Interviewer: The target is the DUF2285 domain-containing protein from Sandaracinobacter neustonicus: MVESSPVTLDEPPAAEAITAYDHAHLTLYLQLLDFAQCGGDWQQGVREIFEADPTIDPERSRHVYEAHLARARWISEKGYRGLVSGS

The starting minibinder is: MSYEEKAEKVAELFEEYLEKSSGFSDEAIEFYETLVDAILNYRSKSAARMFLKYMGPYSDEIKEAVEELL

Here is the predicted structure of the unmutated complex.
């Protein structure tokens, strides 16, 4: 069975540690961080990063964008500390 | 140096560092490799900042190379 692209949930699992979902979506999180740093609009982010149409279900699409961006910020600041520090 | 040359230098320095190091878990290596791929393939400044944050204290040479991408 050829493994497909990872499934994207409405929200990343809420945990105080890195999850398998986070590992599978690290590139997505980096894209979100870079996009937000440049002042990108959430609708453009849904279109360009999630490759979805933000006009179909805007409340859900905005929620998906914001939830993943919030997780990405946590990861950028502290989420990998326990995993990469070696103790 | 072009961006591509600077990014390749970061990747080379990281690989050299790994060859000399022990104690990195497979998960940590995958994390850093994902950041390097994003630096090389997407010109990601966020990946460079994260790489510097988590890896940067280990070598002045790595620190300086990553800082040139920012």

Designer: Every structure and effect here comes from computed predictions, not from measurement.

Interviewer: True or false: relative to the start, the binder substitutions L35N/Y42L/S46A/Y54I are predicted to favor binding.

Designer: True, and this becomes the incumbent. I54 loses tyrosine's hydrogen bonds to the target backbone but still packs against target Y80 and V84. A46 keeps its backbone bond to target D34, while N35 and L42 only graze the surface. Binder E27 and F31 gain contacts with target H23, which may offset the losses, but no substitution can be credited alone.

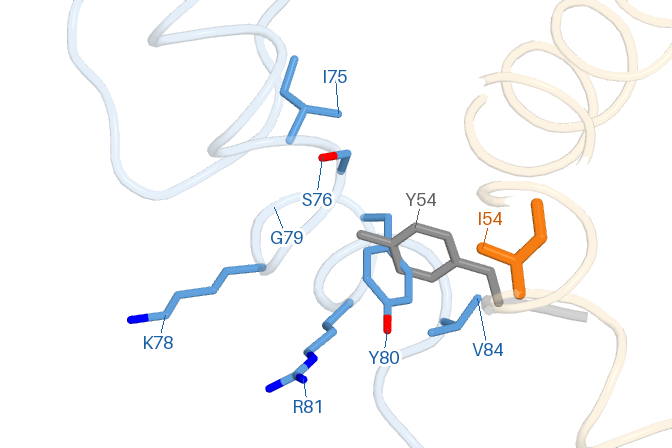
Y54I near target Y80, R81 and V84, with the old side chain gray, the new orange and target residues blue. Each close-up shows one of several predicted models, with close polar atoms joined by dashes; some don't hold up in repeat predictions, and the text doesn't count them.

Interviewer: Does A28P/F31Y/K53N help or hurt?

Designer: It hurts predicted binding badly, leaving no reliable bound arrangement. Binder F31 sits among target I18, L26, I75, Y80 and L83, where an added hydroxyl may be unwelcome. Proline could also distort the binder's second helix.

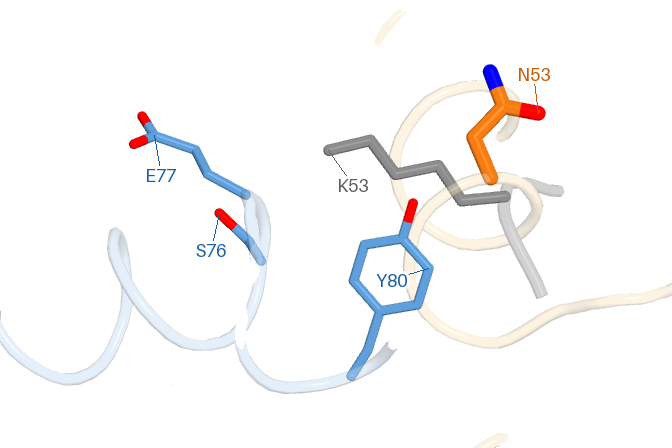
K53N overlaid on the earlier pose, near target S76, E77 and Y80.

Interviewer: Assume E27D/E30D/F31R is introduced. Is binding predicted to drop?

Designer: Yes, steeply, with no credible placement. Arginine probably brings charge into that same hydrophobic cluster, and the shorter D27 may not reach target H23.

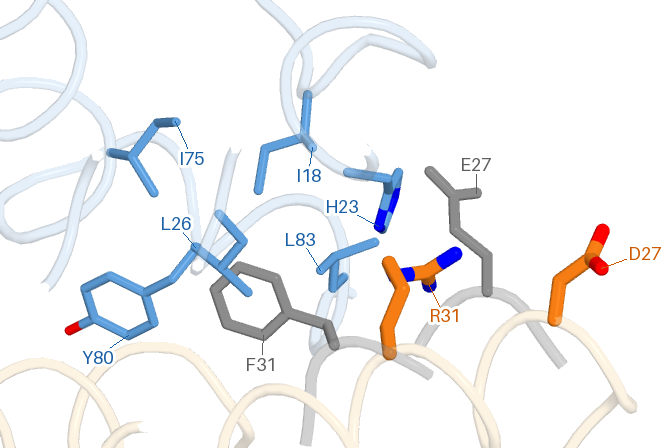
E27D/F31R overlaid on the earlier pose, near target H23, L26 and L83.

Interviewer: True or false: T34K/M50F/I54Y would favor predicted binding over the incumbent.

Designer: False; it is strongly disfavored, and the complex becomes uncertain. Binder T34 rests on target L26, and binder M50 and I54 share target Y80. Enlarging all three may crowd the interface.

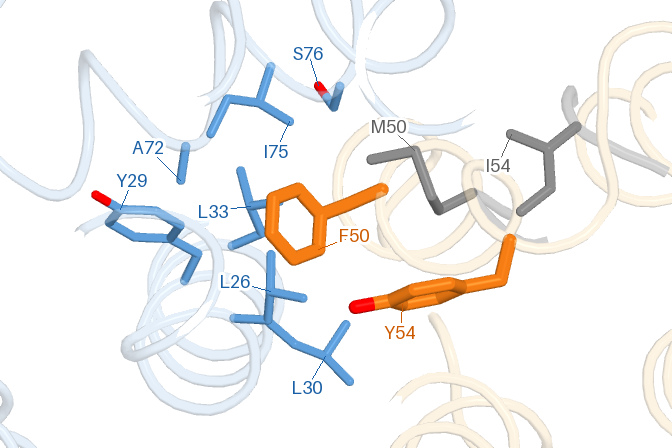
M50F/I54Y with target L30, I75 and S76.

Interviewer: Does F31E/T34Y/K45R help or hurt?

Designer: It hurts greatly in the prediction, which gives no dependable pose. Glutamate replaces the binder's ring with a charge, likely costly to bury beside target L26 and L83.

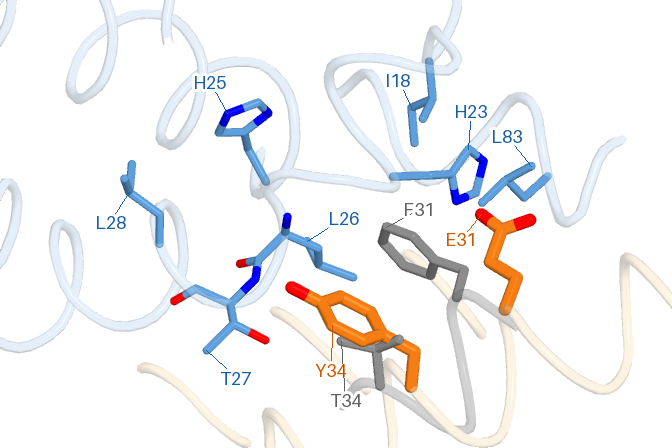
F31E/T34Y overlaid on the earlier pose, near target H23, L26 and T27.

Interviewer: Suppose L42H/R49H/K53Q goes in. Is binding expected to drop?

Designer: Yes, sharply. Both histidines lose their predecessors' light contacts. Q53, in the third helix, still lies against target Y80 but loses the hydrogen bond to the target's S76 backbone, perhaps for lack of lysine's reach.

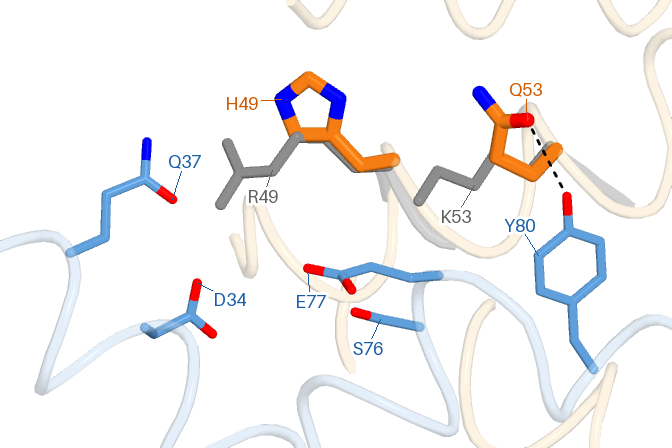
R49H/K53Q with target Q37, S76 and Y80.

Interviewer: True or false: T34I/S44G/R49W is predicted to favor binding.

Designer: False; it fares far worse, with no clear docking. Glycine removes the hydroxyl of binder S44, a loop residue that hydrogen-bonds to target D34. Extra bulk at the other positions may contribute.

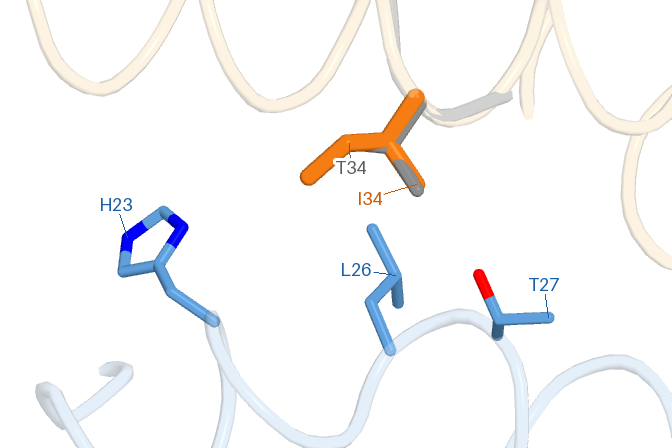
T34I overlaid on the earlier pose, near target H23, L26 and T27.

Interviewer: Does A28S/L42K/K45N/K53E help or hurt?

Designer: It hurts modelled binding severely, and placement is unresolved. Glutamate cannot donate lysine's hydrogen bond to the target's S76 backbone, and target E77 might repel it.

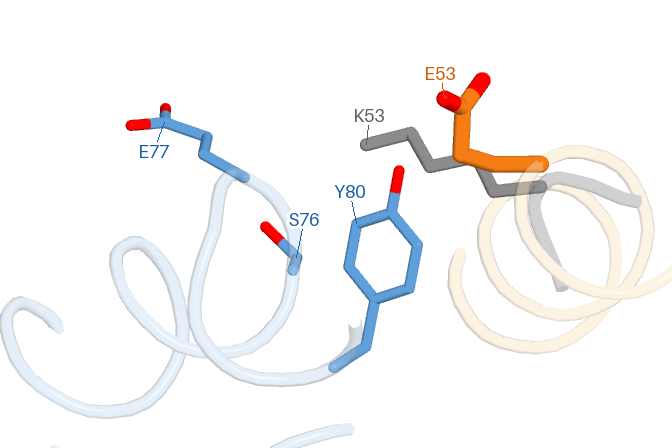
K53E overlaid on the earlier pose, near target S76, E77 and Y80.

Interviewer: With E27R/F31Q/Y32L, is binding predicted to drop?

Designer: Yes, a long way, and no trustworthy complex emerges. Binder E27 and F31 both contact target H23 and L83, so reversing one's charge and making the other polar plausibly undoes that patch.

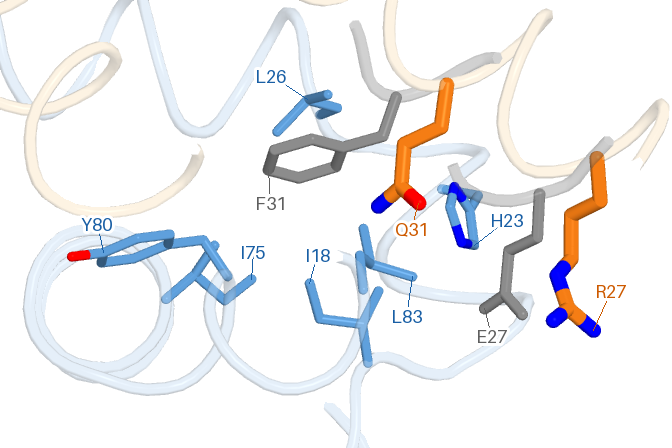
E27R/F31Q overlaid on the earlier pose, near target H23, Y80 and L83.

Interviewer: True or false: S44D/K45R/A46E would improve computed binding.

Designer: False; it falls heavily, without a settled pose. All three binder positions hydrogen-bond to target D34 in the incumbent, and two new carboxylates would probably repel that aspartate.

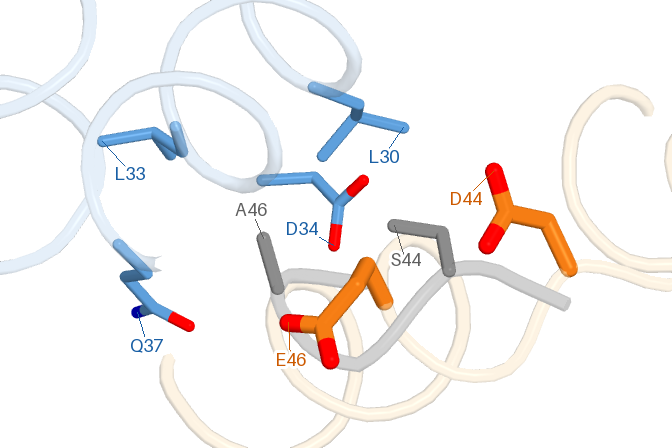
S44D/A46E with target L33, D34 and Q37.

Interviewer: Does Y32R/T34L/R49K help or hurt?

Designer: It hurts predicted binding greatly, leaving the docking in doubt. Binder Y32 and R49 only brush the target, so their contacts explain little. Leucine may fit poorly where threonine meets target L26.

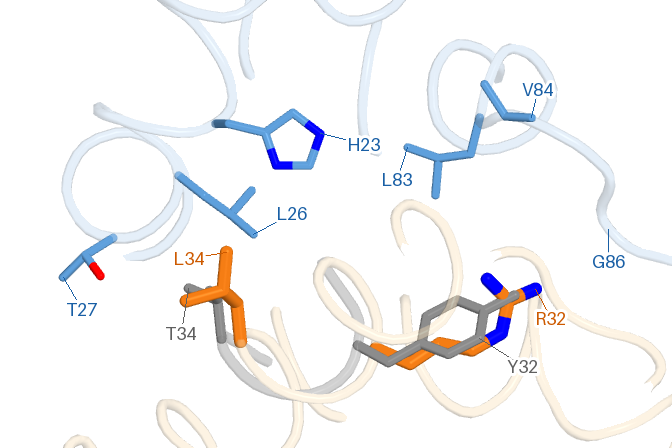
Y32R/T34L with target L26, L83 and V84.

Interviewer: Assume E27Q/A28V/K53I is introduced. Does predicted binding drop?

Designer: Yes, steeply, and the binder sits differently. I53 loses the bond to target S76 and meets target I18, L26, Y80 and L83, which binder F31 contacts in the incumbent. Q27 bonds to the target's H23 backbone, and V28 makes no lasting contact. A new hydrophobic side chain may encourage a competing orientation.

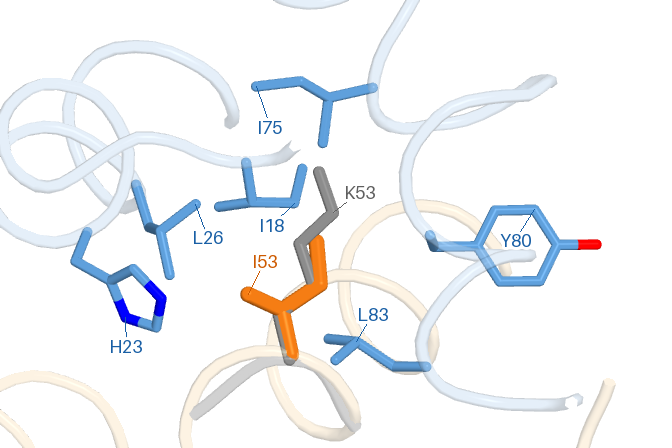
K53I with the old binder overlaid on the new pose, near target I18, L26, Y80 and L83.

Interviewer: True or false: Y17F/S21N/M50L is predicted to favor binding.

Designer: True, and all three carry forward. L50 keeps contact with target S76 and Y80 but loses target I75, while binder Y32 gains a hydrogen bond to the target's L83 backbone. F17 and N21 have no consistent target contact. The less flexible leucine may suit this spot, though the round doesn't isolate it.

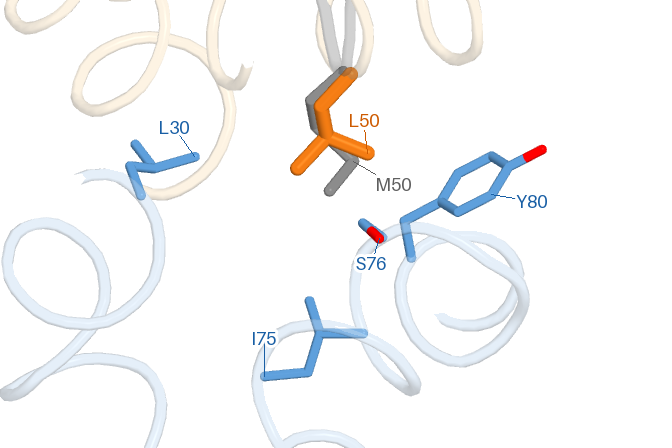
M50L with target L30, I75, S76 and Y80.

Interviewer: Does S44P/A47I/R49Y help or hurt?

Designer: It hurts badly, with no convincing complex predicted. Proline removes serine's hydrogen-bond donors beside target D34, and isoleucine may be too large where binder A47 meets target L30.

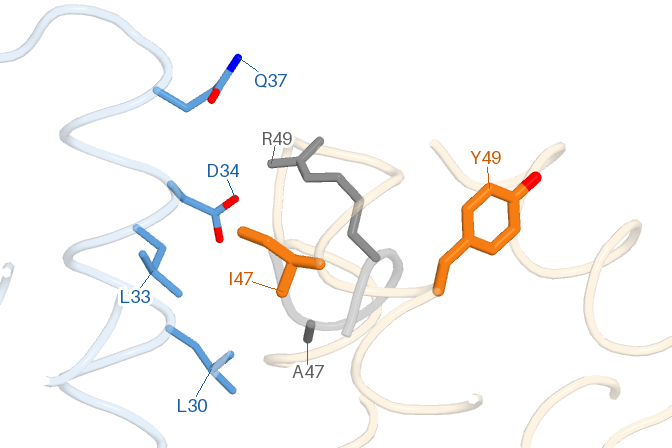
A47I/R49Y overlaid on the earlier pose, near target L30, D34 and Q37.

Interviewer: Suppose A28W/S44Q/K53H goes in. Is binding expected to drop?

Designer: Yes, greatly, and the pose is unreliable. The binder's bonds to target D34 and S76 probably depend on side-chain length, and tryptophan may crowd target L83.

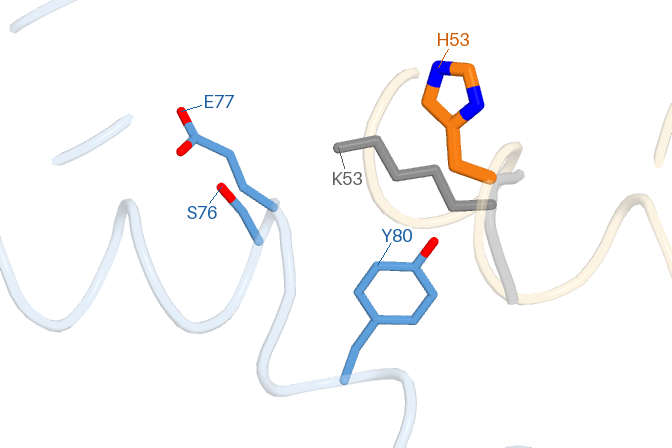
K53H overlaid on the earlier pose, near target S76, E77 and Y80.

Interviewer: True or false: Y32F/E33Q/L40V would favor modelled binding.

Designer: True, making it the incumbent. F32 trades a hydrogen bond to the target's L83 backbone for packing against target V84, a nonpolar partner that may suit a plain ring. Q33 and V40 lack stable target contacts, but could contribute indirectly.

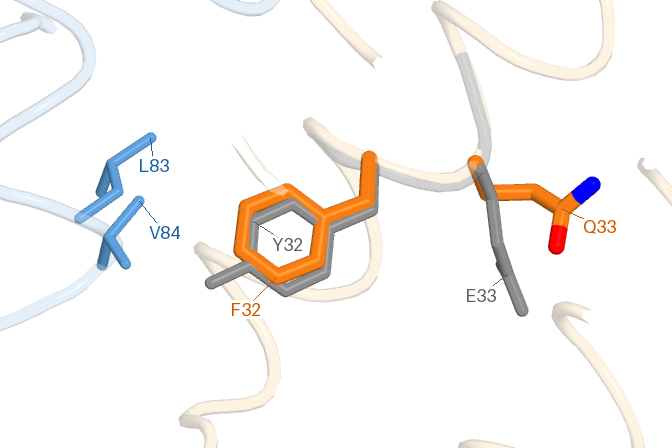
Y32F/E33Q with target L83 and V84.

Interviewer: Does F24N/F32K/A46K help or hurt?

Designer: It hurts predicted binding severely, with no firm placement. The binder loses two rings near target V84, and lysine probably overfills alanine's place against target L33, despite the negative charge of target D34 nearby.

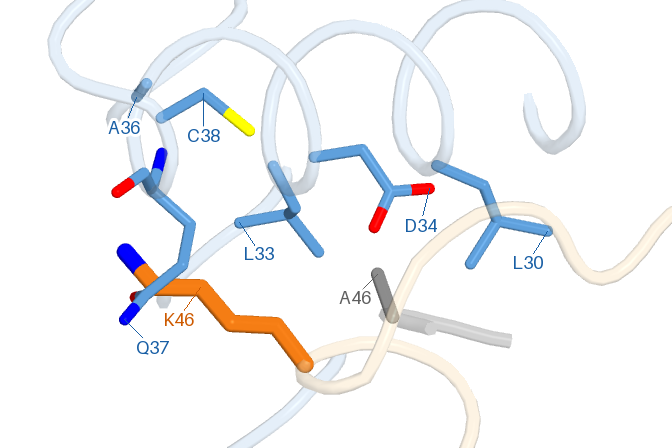
A46K overlaid on the earlier pose, near target L33, D34 and Q37.

Interviewer: With N35S/A47L/R49A/K53Y, is binding predicted to drop?

Designer: Yes, sharply, and the bound arrangement is unclear. Leucine again enlarges the binder residue facing target L30, while tyrosine may not reproduce lysine's bond to target S76.

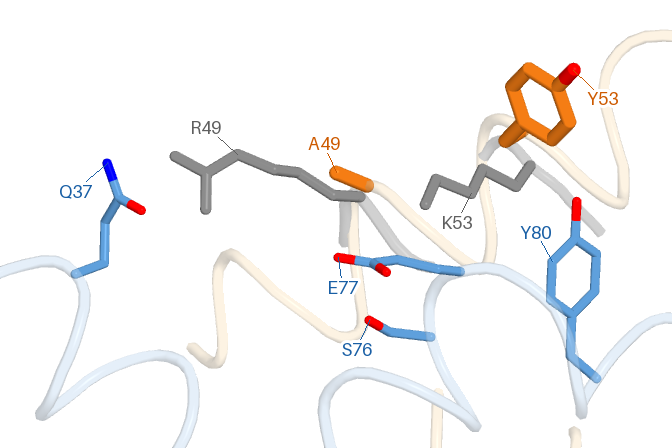
R49A/K53Y overlaid on the earlier pose, near target Q37, S76 and Y80.

Interviewer: True or false: S44D/K45A/K53E is predicted to favor binding.

Designer: False; it is heavily disfavored, with no dependable pose. The binder loses two positive charges and gains acids near target D34 and E77, so repulsion is a reasonable inference.

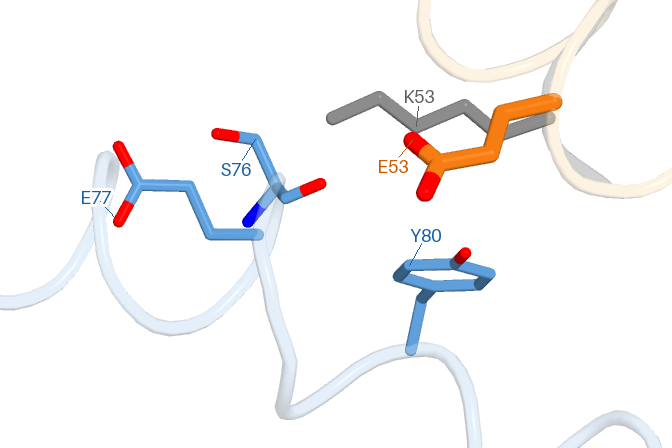
K53E overlaid on the earlier pose, near target S76, E77 and Y80.

Interviewer: Which design comes out best?

Designer: The one combining L35N/Y42L/S46A/Y54I, Y17F/S21N/M50L and Y32F/E33Q/L40V. It has a confidently modelled interface and is predicted to bind far better than the start: MSYEEKAEKVAELFEEFLEKNSGFSDEAIEFFQTNVDAIVNLRSKAAARLFLKIMGPYSDEIKEAVEELL

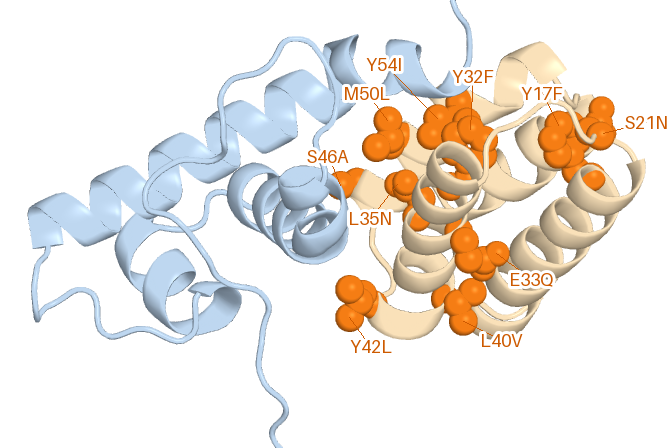
The final complex, with the target pale blue, the binder pale orange and side chains that differ from the start as orange spheres.

Interviewer: What does this target want from a binder?

Designer: The predictions favor nonpolar packing from two helices, although substitutions always come in groups, so each preference is an inference. Binder F31 nestles among target I18, H23, L26, I75, Y80 and L83. Binder F32, L50, I54 and Y58 together cover target Y80 and V84. Small side chains appear to suit binder A28, T34, A46 and A47, against target L83, L26, L33 and L30 respectively.

They also favor particular hydrogen bonds: binder E27 with target H23, binder K53 and Y58 with the backbone of target S76 and V84 respectively, and binder S44 plus the backbone of K45 and A46 with target D34. They disfavor combinations that make binder position 31 more polar, enlarge the small residues, replace S44 or K53, or bring acids near target D34 and E77.